Minibinder design against an RNase H type-1 domain-containing protein

An arginine on a target loop is the most distinctive residue of this site, with several side chains of the starting binder gathered around it. The target is an RNase H type-1 domain-containing protein, and the binder is a 69-residue miniprotein. All structures and binding changes described here are a computer model's forecasts, not laboratory observations.

Target sequence: MIYTNSDGGARGNPGPGAIGVIVREEGKILSKYSAHIGKLVTNNIAEYEALIKALELAAKYTKDEITCFLDSELVVNQLLGKYRVRNANLLPLFLKVQKLQENFKAIKYKHVSRWDKFQQIADELLNEEFDKG

Starting binder sequence: QPEIVLTPAKRRANLERLLRYYESGGTAPEPLPIPPPKGKKAKEAEAADADGEEADPAEAVEMYRRFLQ

Residues numbered above 69 belong to the target, and lower numbers belong to the binder unless marked otherwise. The arginine, R84, initially meets L18, Y21, L32 and I34. The binder's first residues run along the target strand bearing I107 to K110, and its helices 1 and 3 lie against the target helix bearing L91 to Q101. Each variant is compared with the parent sequence, the best design up to that point.

1. T7->E, R11->L, I34->W and A55->F together give a large predicted loss. In the parent sequence, R11 of helix 1 lies against Q101. The other three sit in loops: T7 grazes K105, I34 rests on R84, and A55 pairs its backbone with R86 while touching A88. The variant cannot be placed reliably on the target. The new aromatic rings may crowd the site, but no substitution can be singled out. The parent sequence stays.

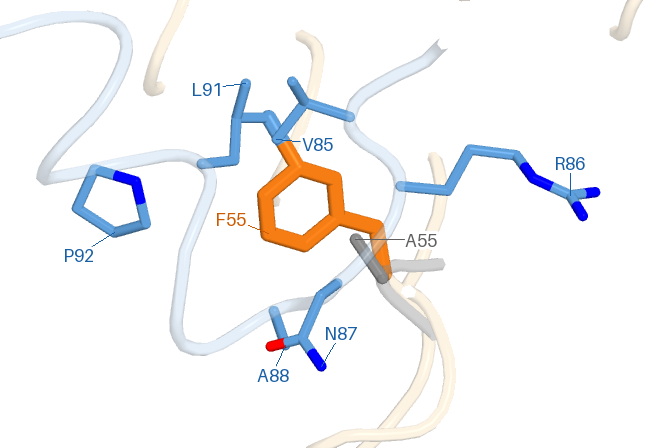
Close-up of A55->F near target R86, N87, A88 and L91, with the old side chain gray, the new one orange and target residues blue. Here and below, any dashes link polar atoms that lie close in one sampled model; the text follows the consensus of the predictions, so the two can differ.

2. L18->N, in helix 1, outperforms the parent sequence in silico. Leucine sits against R84 and F94, whereas asparagine only brushes them, and D51 loses hydrogen bonds to target T42, N87 and N89. A small polar amide may be a better neighbor for the charged arginine, but the contacts alone do not explain the gain. N18 is carried forward.

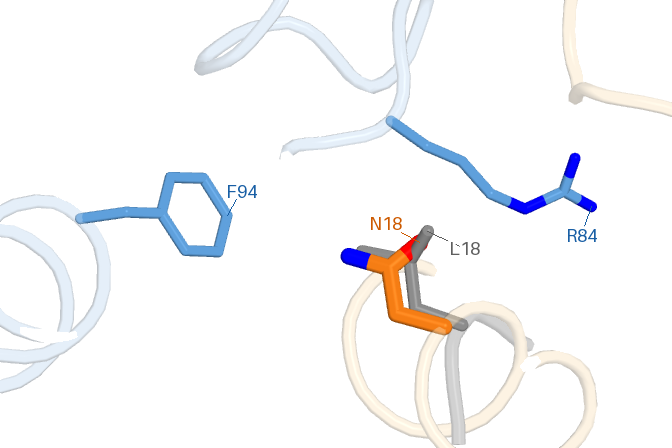
Close-up of L18->N with target R84 and F94.

3. R11->N, also in helix 1, makes no appreciable predicted difference. Arginine lies along Q101, while the shorter asparagine hardly reaches Q98 or Q101. Among shifts elsewhere, P35 meets Y83 and D51 regains its hydrogen bond to target T42. Position 11 apparently needs neither a long side chain nor a positive charge. The substitution is not kept.

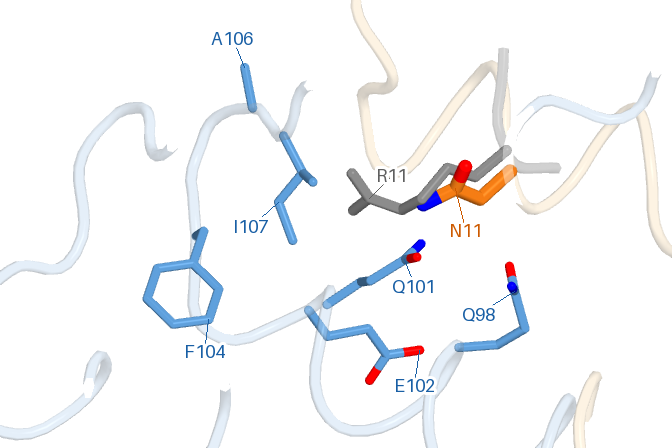
Close-up of R11->N near target Q98, Q101 and E102.

4. With the loop substitutions E30->P and E53->D, predicted binding is essentially unchanged. E30's backbone hydrogen bond to R84 disappears, while Y21 gains a bond to that arginine, perhaps compensating. D53 keeps the backbone pairing that E53 makes with A88, as is reasonable for a bond that involves no side chain. Neither is adopted.

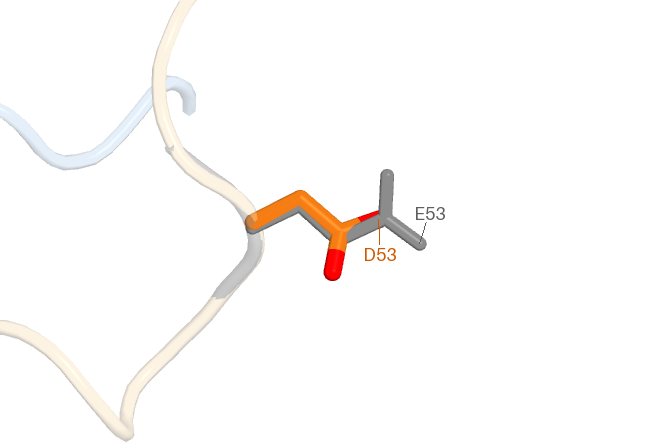
Close-up of E53->D, with no target residue near enough to be drawn.

5. The pair P37->S and A60->E is expected to hurt. The loop proline rests on Y83, and serine has no lasting target contact. In helix 3, glutamate presses against L91, which alanine only skims. Losing a rigid ring beside the tyrosine could be costly, as could setting a charge against leucine, and this variant cannot separate the two. Both are dropped.

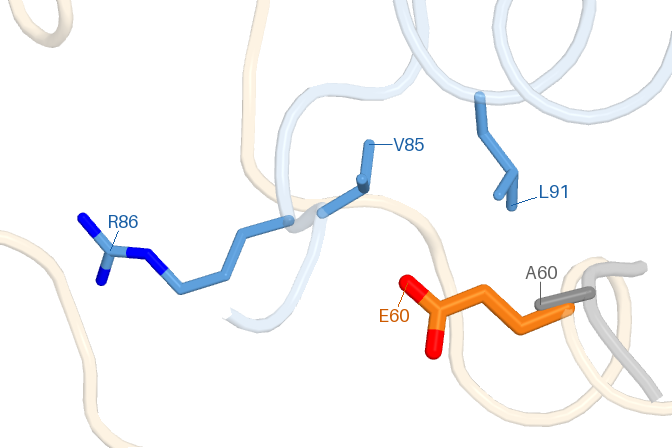
Close-up of A60->E with target V85, R86 and L91.

6. A variant with E3->S, I4->W, Y21->L and D51->E underperforms in silico. In the N-terminal loop, serine gives up E3's salt bridges to K108 and K110, and tryptophan lies on those lysines instead of on L80, where I4 sits. Position 21 in helix 1 stays against R84. Loop residue 51 trades target T42 and N44 for a hydrogen bond to target N13. The lost nonpolar contact with L80 is one plausible cause among several. None is retained.

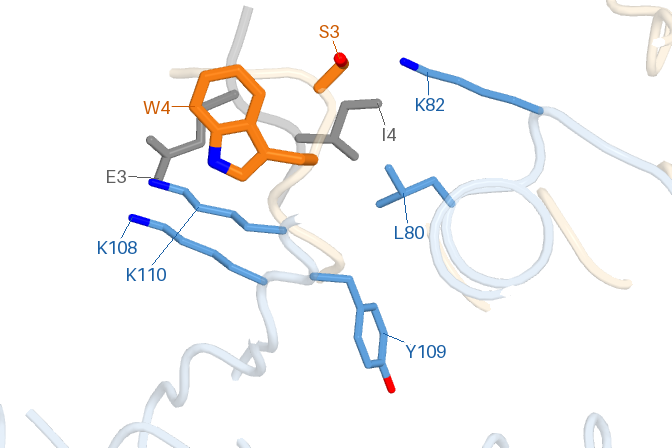
Close-up of I4->W and E3->S near target L80, K108 and K110.

7. Combining L15->N with E54->G brings a predicted loss. In helix 1, leucine covers F94 and Q98, whereas asparagine hydrogen-bonds to Q98 and leaves the aromatic ring. Glycine removes the salt bridge between loop residue E54 and R86, and probably loosens the loop. Either change could be responsible, and the parent sequence stands.

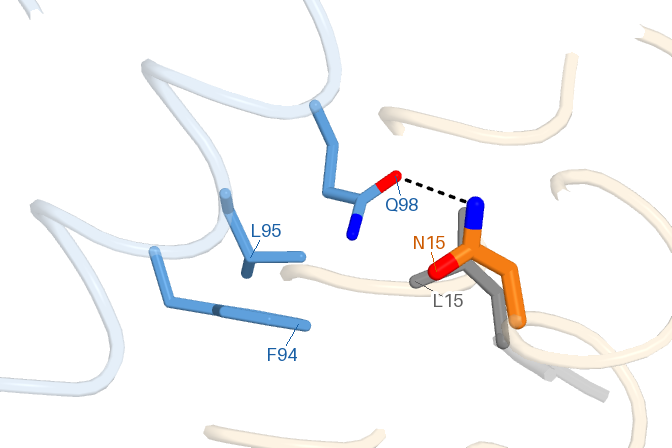
Close-up of L15->N with target F94, L95 and Q98.

8. L6->R, E30->K, A55->P and F67->I are jointly expected to hurt. Among the loop positions, R6 keeps the backbone pairing with I107 but exchanges leucine's contact with L80 for a hydrogen bond to the L79 backbone. K30 brings a positive charge close to R84. P55 touches N87, A88 and L91 but loses the pairing with R86, consistent with proline having no backbone NH. In helix 3, I67 touches L95 but not F67's partners Q98 and K99. Each is a possible liability, and all are discarded.

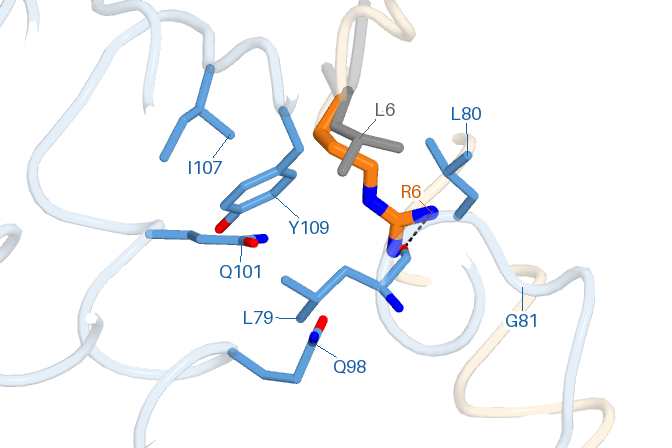
Close-up of L6->R near target L79, L80, I107 and Y109.

9. N14->I and Y22->Q, both in helix 1, yield a predicted gain. Asparagine only skirts L80 and G81, while isoleucine settles against them. Q22 loses the tyrosine's hydrogen bond to the V85 backbone and finds no stable partner. Better nonpolar cover of L80 is the likeliest explanation, although neither substitution is tested alone. Both enter the parent sequence.

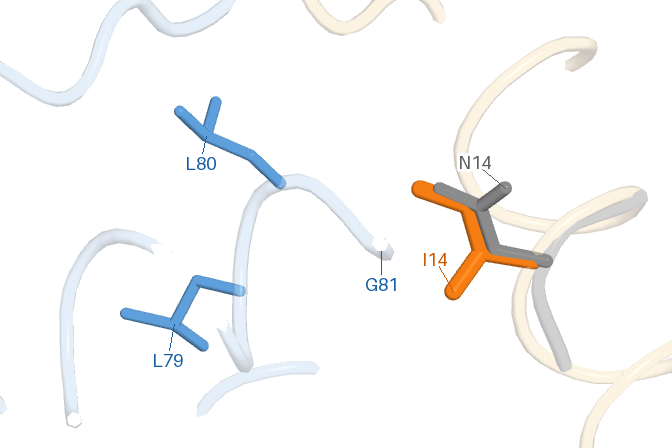
Close-up of N14->I with target L79, L80 and G81.

10. Together, L15->P, P33->M, E54->D and F67->M underperform by a wide margin in silico. In the parent sequence, L15 and F67 lie on the target helix between F94 and K99, E54 forms a salt bridge with R86, and loop residue P33 has no steady partner. The variant has no dependable modelled placement. Proline may disrupt helix 1, but the other changes could contribute. Nothing is carried forward.

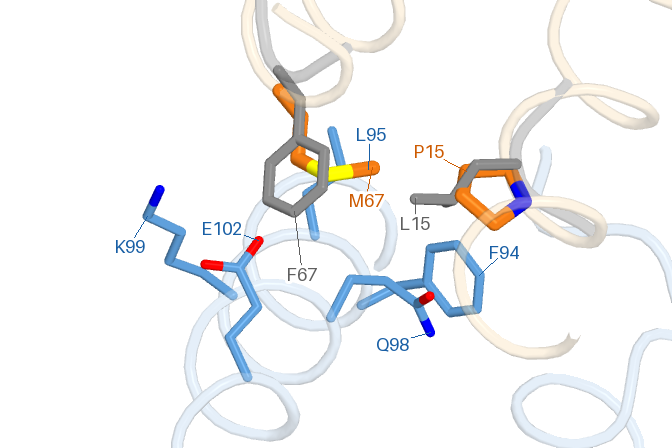
Close-up of F67->M and L15->P near target F94, L95, Q98 and K99.

11. A45->E with D51->E leaves predicted binding about level. Position 45, in helix 2, has no lasting target contact with either side chain. E51 gives up the aspartate's contact with target T42 and its backbone hydrogen bond to N87, suggesting that this part of the loop contributes little. The parent sequence is unchanged.

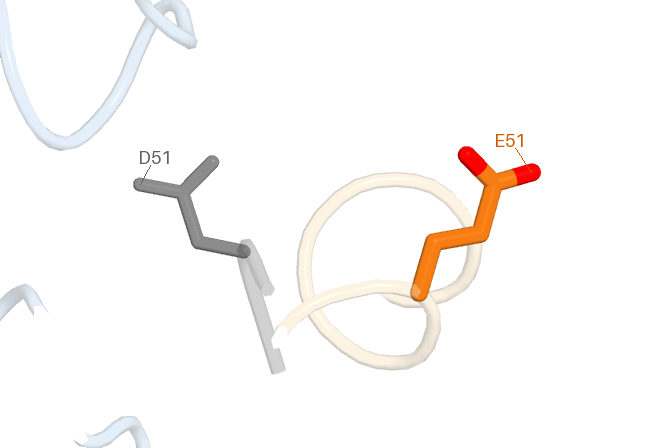
Close-up of D51->E, with the old binder laid onto the new pose and no target residue near enough to be drawn.

12. The combination of R11->Q, R17->N, S24->N and A55->V is expected to help. In helix 1, Q11 replaces the arginine's contacts with Q101 by hydrogen bonds to Q98's side chain and backbone. N17 hydrogen-bonds to R84, where R17 has no regular partner, and N18 now does so too. Position 24 remains without steady contact. In the loop, V55 preserves the backbone pairing and rests on R86 as well as A88. Neutral amides can accept bonds from arginine without charge repulsion, which may account for part of the gain. All four are kept, with their separate contributions unknown.

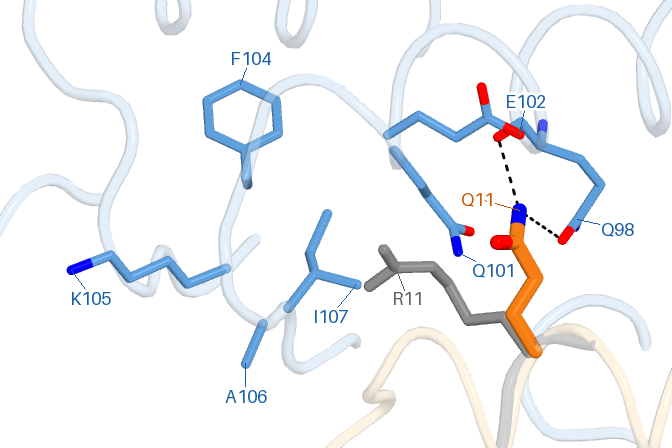
Close-up of R11->Q near target Q98, Q101 and E102.

13. L6->F, T7->Y, Q11->L and V55->Y produce a large predicted loss. In the parent sequence, L6 fits against L80, I107 and Y109, T7 grazes K105, Q11 bonds to Q98, and V55 lies along R86 and A88. No trustworthy complex emerges for the variant. Like variant 1, it combines leucine at 11 with an aromatic residue at 55 and a change at 7, so all are suspect but none is isolated. The substitutions are dropped.

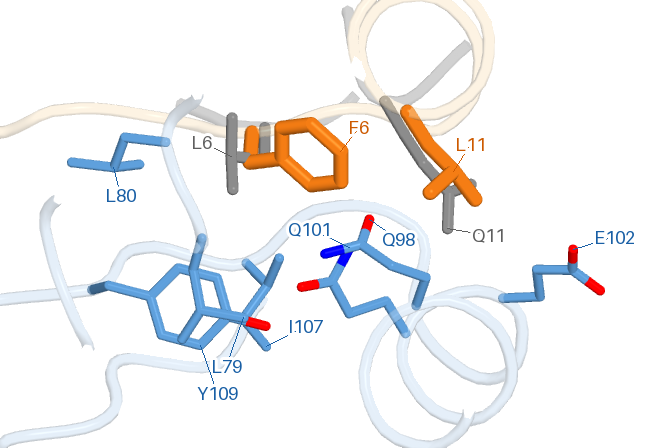
Close-up of L6->F and Q11->L near target L80, Q98, I107 and Y109.

14. For the loop substitutions E3->I and E54->R, the predicted effect is negligible. I3 lies against K108 and K110 without the glutamate's salt bridges. R54 rests on R86, replacing an attractive charge pair with like charges. These salt bridges therefore seem dispensable, perhaps because water screens them or the new contacts compensate. That points tentatively toward other causes in variants 6 and 7. Neither substitution is kept.

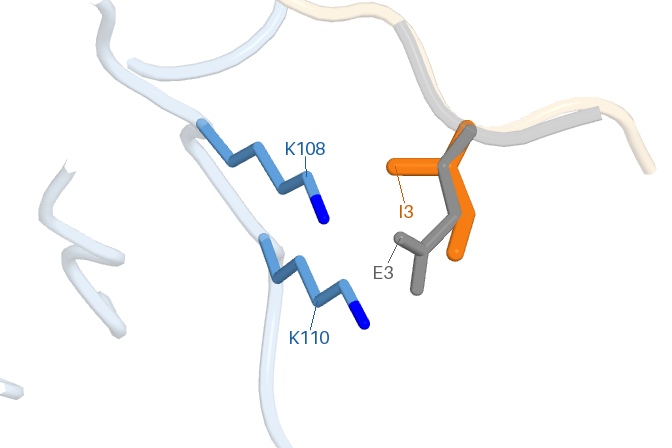
Close-up of E3->I with target K108 and K110.

15. Paired, L15->N and F67->I underperform in silico. As before, N15 bonds to Q98 but leaves F94, and I67 touches L95 without reaching Q98 or K99. Both reduce nonpolar cover of the target helix, a likely reason for the loss. Each also appears in an earlier predicted loss, though never alone. L15 and F67 remain.

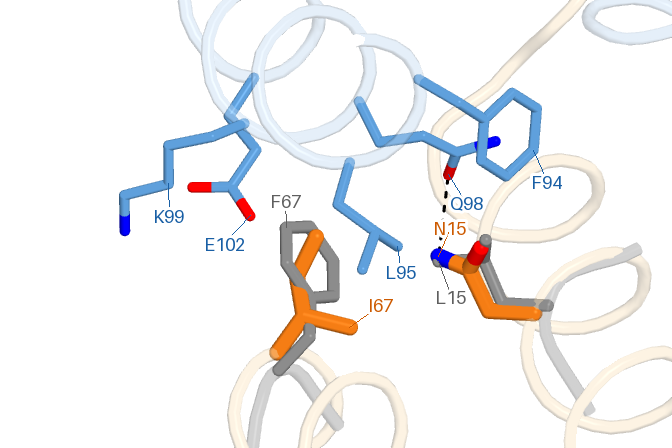
Close-up of F67->I and L15->N near target F94, L95, Q98 and K99.

16. L32->Y is predicted to be roughly neutral. The loop leucine rests on K82 and R84, while tyrosine lies on R84 and hydrogen-bonds to it. N18 meanwhile loses its own bond to R84, so one partner may simply replace another. L32 stays.

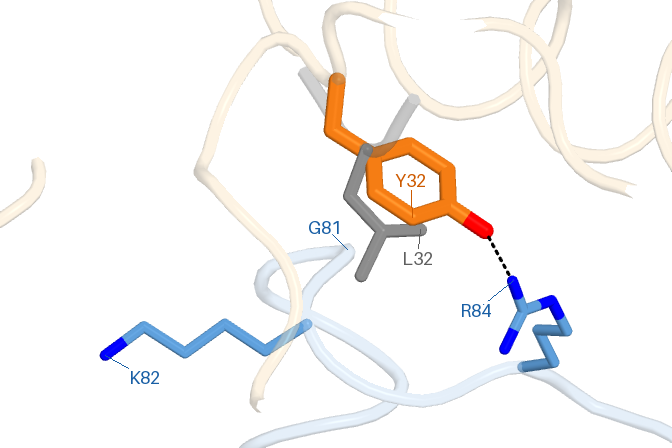
Close-up of L32->Y with target G81, K82 and R84.

The best design overall is variant 12, which carries R11->Q, N14->I, R17->N, L18->N, Y22->Q, S24->N and A55->V. It far outperforms the starting binder in silico, and its interface is modelled with confidence.

Final binder sequence: QPEIVLTPAKQRAILENNLRYQENGGTAPEPLPIPPPKGKKAKEAEAADADGEEVDPAEAVEMYRRFLQ

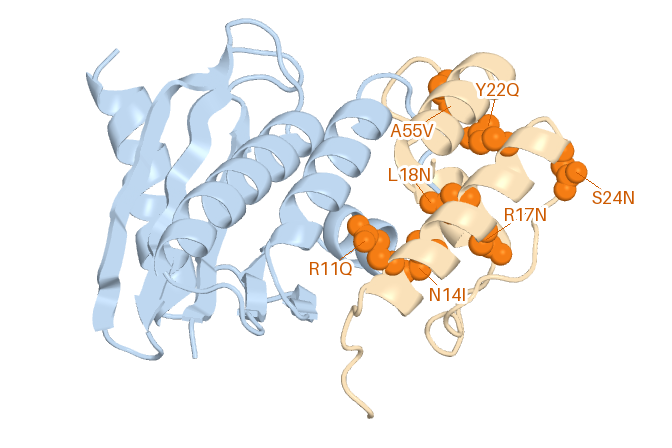
The whole final complex, with the target pale blue, the binder pale orange and the side chains that differ from the start shown as orange spheres.

Against this target, the predictions favor neutral polar partners for its polar side chains: asparagines at binder positions 17 and 18 beside R84, and glutamine at 11 facing Q98. Of these, only N18 shows a predicted gain on its own. They also favor nonpolar cover nearby, with I4, L6 and I14 on L80, L15 on F94, and F67 across L95, Q98 and K99. M63 and Y64 cover L91 and L95 but are never varied. Backbone pairing at positions 6, 53 and 55 holds the binder along I107, A88 and R86, and a compact side chain such as valine suits position 55.

The salt bridges at positions 3 and 54 and the contacts at 51 appear to matter less. The predictions disfavor variants with asparagine or proline at 15, isoleucine at 67, leucine at 11, or an aromatic residue or proline at 55, although each of these warnings rests on substitutions made in combination.